Antibody variants against the Arf exchange factor SYT1

The starting design is an antibody Fv whose loops lie across a mostly helical face of SYT1, an Arf guanine nucleotide exchange factor from Saccharomyces cerevisiae. Every structure and binding effect described here is computed, not measured.

Target sequence: SRRSSSIVNALSSFVNLRSSSLSSSRQQHLQQQQQLQQKLDVSLEDLPPVPAPEFSDSCKDFLIKLAPYGKFIGIILTEKDDEFKKNCLNYLLTNCFEFKNDPLDIALRKLLMFLELPKETQQIDRLIMAFSFAYYKAQKSYSKKKGIECPWSNADQVYFIAFSLLMLHTDYFNPNNKSKMTKHDFVDLVHNDKYSGGNEIPMAVLTYFYENVTAK

Starting design: VH: EVQLVQSGAEVKKPGASVKVSCKASGYGFKGYWIHWVRQAPGQGLEWIGGINPSWGTTKYRQKFQGRVTMTADTSTSTVYMELSSLRSEDTAVYYCARETRATYNGTSPYGMDVWGQGTLVTVSS VL: DVQVTQSPSSLSASVGDRVTITCRSSQSLLYYYGYTYLSWYLHKPGKAPQLLIAEVSNRFSGVPDRFSGSGSGTDFTLTISSLQPEDFATYYCMQSSQLPYTFGQGTKVEIK

This is the structural model for those sequences.
């Protein structure tokens, strides 16, 4: 869809502003390849082998190499516990997404509109944790500039709520589920948390999240 | 009060199957992974697998893959673990345990805070 | 799989003694954003395991302050500052950074 191609364009635009070495025909070829991937519902296994990072690569350099992989960039950067790839993912989420004015549910939708959610549990965790850290930093910076208190205690709180939203969506829209999670179930899920500060999230905010997630 | 209550002890022959229940109460059952851990006589604790009751997602330790099935019944807030093709080395106390934090992926830094009382399964010829 | 190894496998101690148990993992348990996925459990025969310490050093609710945890990366320690009669049990560390969850082999603390 057009939504899937937007992150590839944003990444390409960002790196092209910082990279004068790419020719226009090379840019056209890369953009065409990315559009075909999204249009044809191509799997990652159907694409050329993912390049390995070179010793001298910055995160930006490596992300330029990954641009043709489009929605699969999140899967590639979370494939294993790799400090360089973690830094590249953090760089991507900080520089190619704008989260500062977004409620968490909207920010999460933006993320998943542009990056395919991995199937492997540990990769999902790496992606959502990186998102949560980037989102928290953006929210904290924005709150400081506005002279207001940040609504989030820390990135782990964001992570817990992000996963709670994913659980709610999956539960509510699973056609095999006879007993869907109610608003009270969702509030209890979040408010029973003693370690990530879920119990600190106001009822009104959780009601907002429940209604927005289950409406779609 | 958060509780996990397990079914009673079982005596089985080699080759049979056993199904142990774990009934949850006092919390929102959905969203919290339930893990199964066993202890054979004279041995340490061994994780068997876990289930997310929200949509039935399971993960099993490789050595039990193909012999273990975990299911959840959200209408009764009960998780079941069935272990088939029993051997004498499957004699153990079997525990269910709740992940401390509700998680999508089944892991957290906070361990397992609520445990069932245990179910002794004896496999003898 | 992540392996965790405890030392010692057993020890004898008297009431009032300081007891130290170590746990070593085959890889770092420090996850991406500063959380370390190690917990400690107490287990007595005929009873369920009891969570003592989560995330290296956070005592679980109701756990006496004579129990403390420390460590980082791959090396972790459970300390009982002054052993009490109810503390004679087997202690386990567990990694929860990935499935399968894995426990140390256990450390049995016995009366001298």
């Amino acid at each position: 869809s057009r939504r899937s191609s937007s992150i590839v364009n944003a990444l390409s635009s960002f790196v092209n502003l910082r990279s004068s070495s790419l020719s226009s025909s090379r840019q056209q070829h890369l953009q065409q390849q990315q559009q075909l991937q999204q249009k044809l519902d191509v799997s990652l296994e159907d694409l050329p082998p993912v390049p390995a990072p070179e010793f001298s690569d910055s995160c930006k350099d490596f992300l330029i190499k990954l641009a043709p992989y489009g929605k699969f960039i999140g899967i590639i950067l979370t494939e294993k516990d790799d400090e360089f790839k973690k830094n590249c993912l953090n760089y991507l989420l900080t520089n190619c997404f704008e989260f500062k004015n977004d409620p968490l549910d909207i920010a999460l939708r933006k993320l998943l509109m542009f990056l395919e959610l991995p199937k492997e549990t540990q990769q999902i965790d790496r992606l959502i944790m990186a998102f949560s850290f980037a989102y928290y930093k953006a929210q904290k910076s924005y709150s400081k500039k506005k002279g207001i208190e940040c609504p989030w205690s820390n990135a782990d709180q964001v992570y817990f709520i992000a996963f709670s939203l994913l659980m709610l969506h999956t539960d509510y829209f699973n056609p095999n589920n006879k007993s869907k999670m109610t608003k009270h179930d969702f509030v209890d899920l979040v408010h029973n948390d003693k370690y990530s500060g879920g119990n600190e999230i106001p009822m009104a905010v959780l009601t907002y999240f429940y209604e927005n997630v289950t409406a779609k | 009060e958060v509780q996990l209550v397990q079914s009673g002890a079982e005596v089985k022959k080699p080759g049979a199957s056993v199904k142990v229940s774990c009934k949850a109460s006092g919390y929102g059952f959905k969203g919290y992974w339930i893990h199964w851990v066993r202890q054979a006589p004279g041995q340490g604790l061994e994780w068997i697998g876990g289930i997310n009751p929200s949509w039935g997602t399971t993960k099993y330790r490789q050595k039990f893959q193909g012999r273990v099935t975990m299911t959840a019944d959200t209408s009764t807030s009960t998780v079941y673990m069935e272990l088939s093709s029993l051997r004498s080395e499957d004699t153990a106390v079997y525990y269910c345990a709740r992940e401390t934090r509700a998680t999508y992926n089944g892991t957290s830094p906070y361990g397992m805070d609520v445990w069932g009382q245990g179910t002794l399964v004896t496999v003898s010829s | 799989d992540v392996q965790v190894t405890q030392s010692p496998s057993s020890l004898s101690a008297s009431v009032g003694d300081r007891v130290t148990i170590t746990c070593r993992s085959s890889q770092s348990l420090l996850y991406y954003y500063g959380y370390t996925y190690l917990s400690w459990y107490l287990h007595k025969p005929g009873k369920a395991p009891q969570l003592l310490i989560a995330e290296v050093s956070n005592r679980f609710s109701g756990v006496p302050d004579r129990f403390s945890g420390s460590g980082s990366g791959t090396d972790f320690t459970l300390t009982i500052s002054s052993l009490q009669p109810e503390d004679f049990a087997t202690y386990y560390c567990m990694q929860s950074s990935q499935l399968p969850y894995t426990f140390g082999q256990g450390t049995k603390v016995e009366i001298k």

Each chain is numbered sequentially. Antibody residues are marked heavy or light, and unmarked residues belong to the target.

Heavy CDR3 sits at the centre. Heavy Y104 rests on hydrophobic I124, F163, L166 and M167, heavy R101 forms a salt bridge with D156, and heavy N105 lies against T121 and D125. Around them, heavy K30 pairs with D171, light Y32 and Y33 cover the helix from R126 to F133, and heavy T100, heavy Y110 and light F60 gather around Y195. This design is the current lead as the trials begin.

1. Claim: heavy T103L/light Y33M binds better than the current lead. Agree or disagree? Result: Disagree; it is predicted to bind far worse. In the lead, heavy T103 grazes M167, while light Y33 hydrogen-bonds to N90 and rests on M129, A130 and F133. The variant cannot be placed reliably. Losing the tyrosine's ring and hydroxyl may be costly, but either change could be responsible.

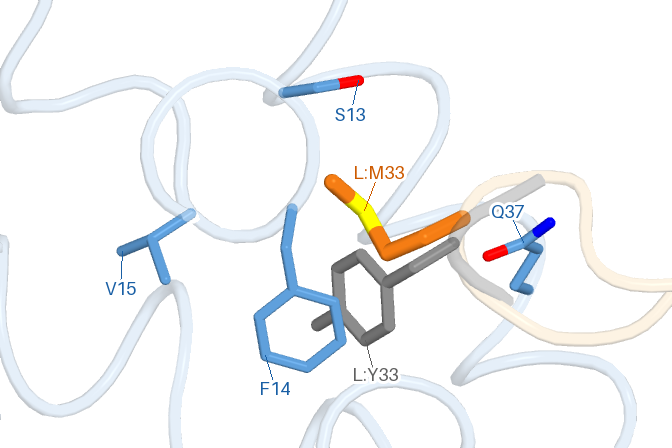
Light Y33M with target S13, F14, V15 and Q37, the old binder overlaid on the new pose (old side chain gray, new orange, target blue). Here and below, any dashes link polar atoms that lie close in one sampled model; a bond that most other predictions lack is treated as absent in the text.

2. Does heavy W55I/light A54V weaken or strengthen binding? Result: It greatly strengthens predicted binding, and both changes carry forward. Heavy W55 in CDR2 lies on M167 and T170, and the smaller isoleucine keeps only T170. Light A54, in the framework, has no lasting contact, whereas valine just reaches Y195. Light Y33 also trades its hydrogen bond to N90 for one to the M129 backbone and settles against A155 and D156. That adjustment may help, though neither change can take the credit alone.

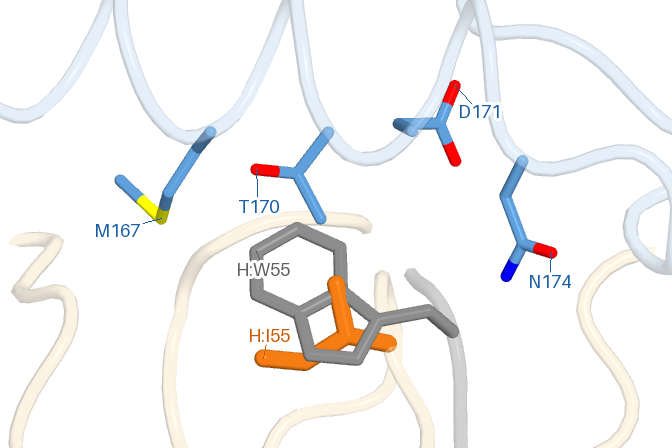
Heavy W55I with target M167, T170, D171 and N174.

3. Rank light S97F against the current lead: which binds more strongly? Result: Neither; their predictions look equivalent, so the lead stays. Light S97 in CDR3 makes no steady contact, and phenylalanine only brushes D81 and Q122. A nonpolar ring probably has little to offer these polar neighbours.

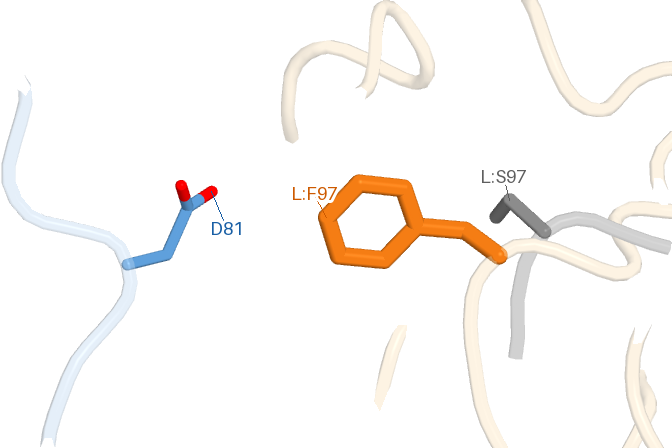
Light S97F with target D81.

4. Is binding gained or reduced with heavy N105K? Result: Sharply reduced, in the prediction. In the current lead, the asparagine fits against T121 and D125 and hydrogen-bonds to the latter. Lysine might seem a natural partner for that aspartate, yet no dependable pose emerges. The site may lack room for such a long side chain.

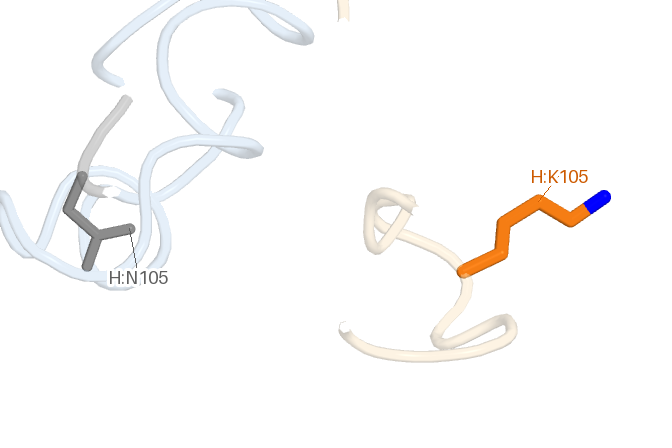
Heavy N105K, the old binder overlaid on the new pose, with no target residue near enough to draw.

5. Does light S97Q leave binding intact? Result: Yes, predicted binding is essentially untouched, and the lead stays. Like serine, the longer but still neutral glutamine finds no steady partner. Contacts come and go elsewhere with no apparent net effect.

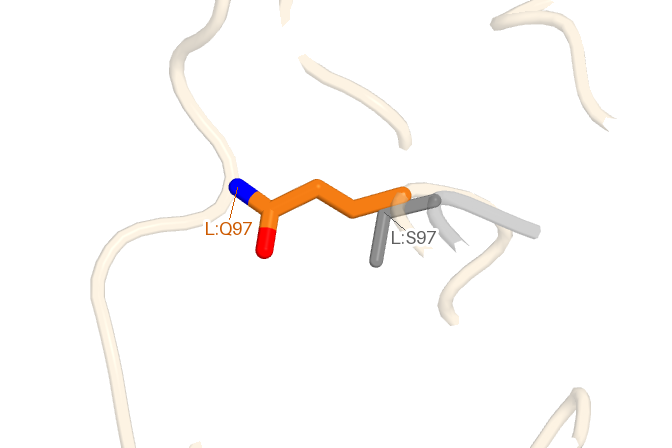
Light S97Q, with no target residue near enough to draw.

6. Claim: light S97R binds better than the current lead. Agree or disagree? Result: Agree; it is predicted to bind better and becomes the lead. Arginine forms a salt bridge with D81, where serine has no partner. Since phenylalanine and glutamine bring no gain here, the benefit probably comes from reach combined with positive charge.

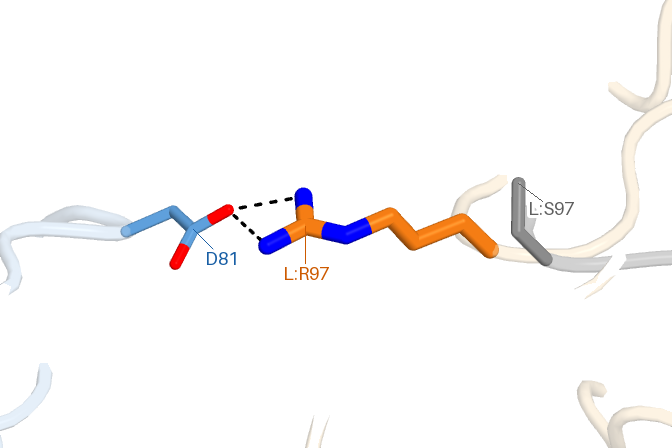
Light S97R with target D81.

7. Does heavy R101V/heavy N105S weaken or strengthen binding? Result: It weakens modelled binding. Valine touches Y195 but gives up arginine's salt bridge to D156, hydrogen bond to S196, and packing against Y159 and F160. Serine keeps a hydrogen bond to D125, adds one through its backbone, and meets Q122 instead of T121. The lost arginine is a plausible cause, but the changes come together and the whole pose shifts.

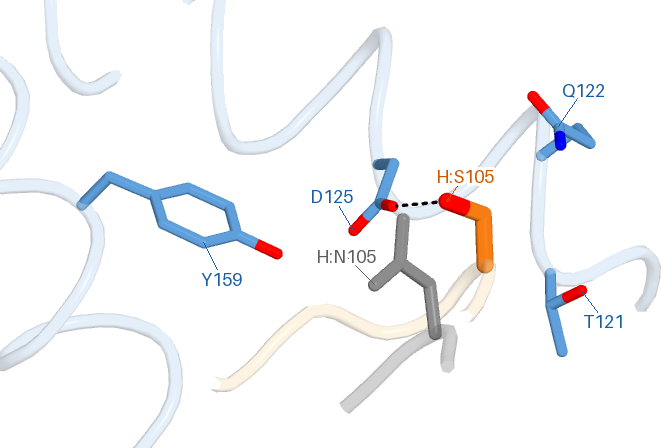
Heavy N105S with target T121, Q122, D125 and Y159.

8. Rank heavy T103E/heavy N105R against the current lead: which binds more strongly? Result: The lead, by a wide predicted margin. Charged side chains replace the threonine near M167 and the asparagine bonded to D125, and the variant's position becomes uncertain. Long, charged groups may fit poorly on either side of heavy Y104 and its hydrophobic patch. This agrees with trial 4, although neither change is isolated.

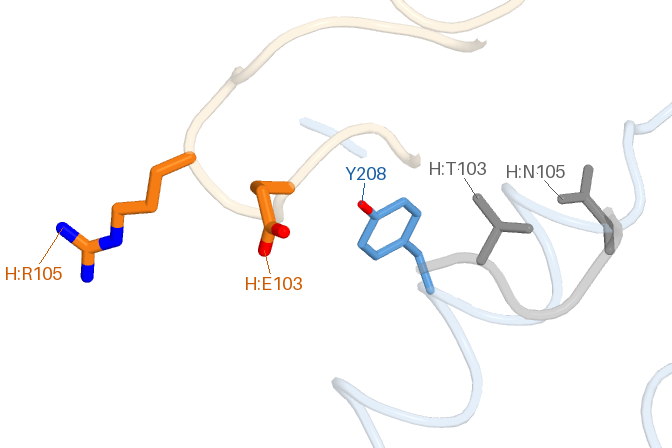
Heavy T103E/heavy N105R with target Y208, the old binder overlaid on the new pose.

9. Is binding gained or reduced with heavy S54R/light L99Q? Result: Predicted binding is greatly reduced. In the lead, heavy S54 in CDR2 skims M167, D171 and M181, and light L99 in CDR3 skims Q122. Arginine may crowd its site, but without a trustworthy pose the contacts cannot settle the cause.

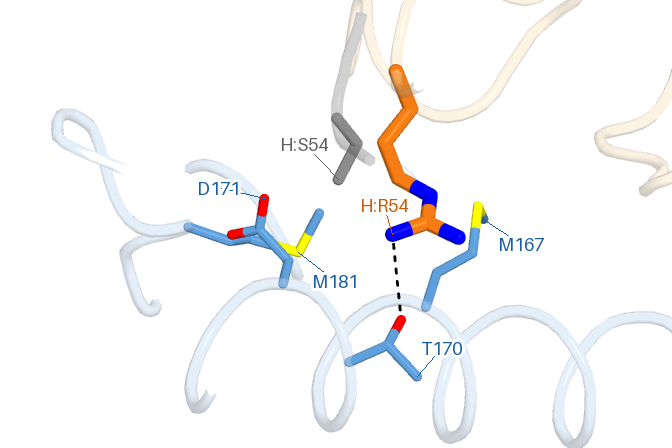
Heavy S54R with target M167, T170, D171 and M181.

10. Does heavy G28T/heavy N105G leave binding intact? Result: Yes, and predicted binding improves greatly, so both changes carry forward. Heavy G28 in CDR1 has no steady partner, whereas threonine lies against D185 and L189 and hydrogen-bonds to D188 and the D185 backbone. Glycine at heavy 105 loses asparagine's packing but holds D125 through its backbone. Nearby, heavy T103 gains a hydrogen bond to D125, and heavy A102 exchanges L189 for F163. Both the added CDR1 contacts and a closer CDR3 fit may contribute.

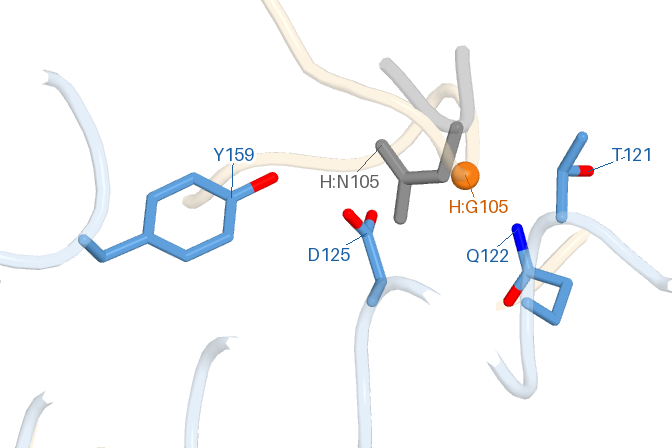
Heavy N105G with target T121, Q122, D125 and Y159.

11. Claim: heavy G31I/light V54I binds better than the current lead. Agree or disagree? Result: Disagree; it is computed to be about equal, and the lead stays. Heavy I31 in CDR1 presses on F163, M167 and L189, which glycine only grazes, while light I54 rests on Y195 as valine does in the lead. Heavy T28, however, loses its hydrogen bonds to D185 and D188. The extra packing and lost polar contacts may cancel out.

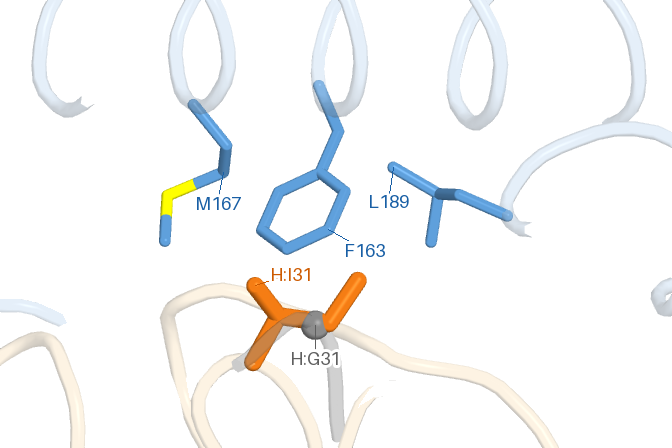
Heavy G31I with target F163, M167 and L189.

12. Does heavy G105T weaken or strengthen binding? Result: It is predicted to weaken it. Glycine offers only a backbone hydrogen bond to D125, whereas threonine hydrogen-bonds to D125 and touches T121, I124, D125 and F163. Meanwhile, heavy T28 loses contacts with D185, D188 and L189. A branched side chain may disturb how the antibody sits, despite adding local contacts.

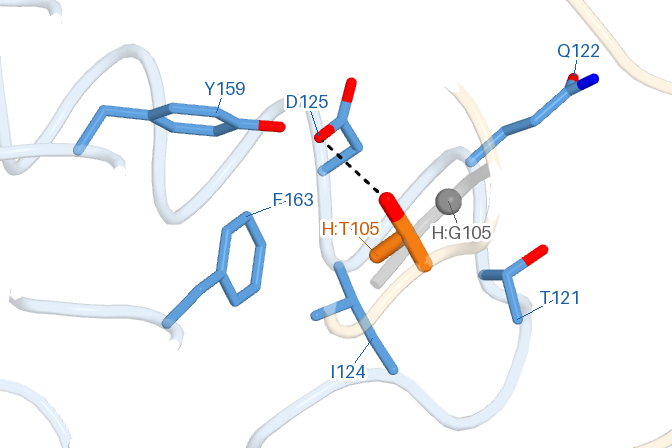
Heavy G105T with target T121, Q122, I124, D125, Y159 and F163.

13. Rank light Y31W against the current lead: which binds more strongly? Result: The lead is predicted to bind far more strongly. Light Y31 in CDR1 lies against D81, the partner of light R97. The larger tryptophan may not fit this corner, though the variant's pose is too uncertain to confirm it.

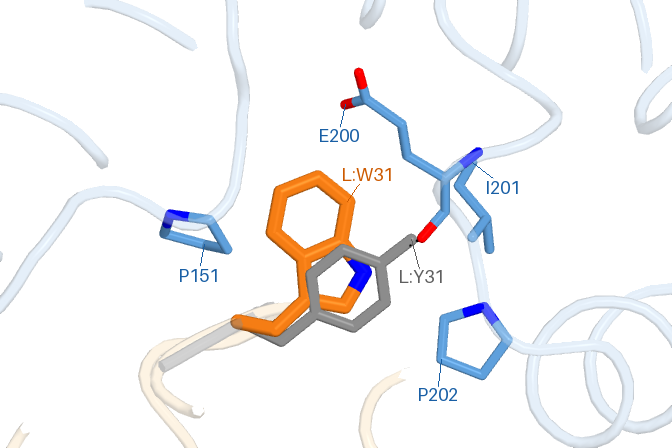
Light Y31W with target P151, E200, I201 and P202, the old binder overlaid on the new pose.

14. Is binding gained or reduced with light S61V? Result: Reduced, as modelled. Light S61 in CDR2 only brushes Y195, and valine keeps no steady contact. On the other chain, heavy T28 loses hydrogen bonds and heavy Y32 leaves L189. The local contacts do not readily explain this result.

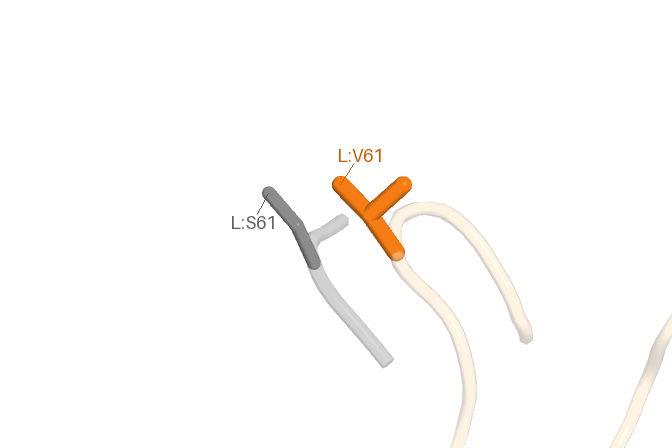
Light S61V, with no target residue near enough to draw.

The best design overall comes from trial 10 and carries heavy G28T/W55I/N105G with light A54V/S97R. It has a confidently modelled interface and is predicted to bind far better than the start.

Final design: VH: EVQLVQSGAEVKKPGASVKVSCKASGYTFKGYWIHWVRQAPGQGLEWIGGINPSIGTTKYRQKFQGRVTMTADTSTSTVYMELSSLRSEDTAVYYCARETRATYGGTSPYGMDVWGQGTLVTVSS VL: DVQVTQSPSSLSASVGDRVTITCRSSQSLLYYYGYTYLSWYLHKPGKAPQLLIVEVSNRFSGVPDRFSGSGSGTDFTLTISSLQPEDFATYYCMQSRQLPYTFGQGTKVEIK

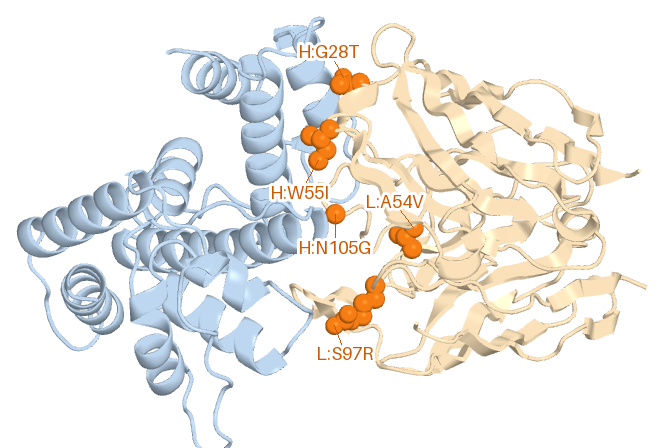
The final complex, with the target pale blue, the binder pale orange, and side chains that differ from the start as orange spheres.

Against SYT1, the predictions favor hydrophobic packing ringed by partners for acidic residues. Aromatic heavy Y104 covers I124, F163, L166 and M167, light Y32 and Y33 lie along R126 to F133, and heavy Y110, light F60 and light V54 surround Y195. Positive side chains pair with the acids: heavy R101 with D156, heavy K30 with D171, heavy K59 with E120, and light R97 with D81. Of these, only light R97 is tested alone.

Not every acid calls for a positive charge. The favored design meets D125 with heavy T103 and the loop backbone, using glycine at heavy 105, and meets D185 and D188 with small, polar heavy T28. The predictions argue against long or branched side chains at heavy 105, tryptophan at light 31 and valine at light 61. Less certainly, because the changes come in pairs, they also discourage replacing heavy R101 or light Y33 and enlarging heavy S54 or T103.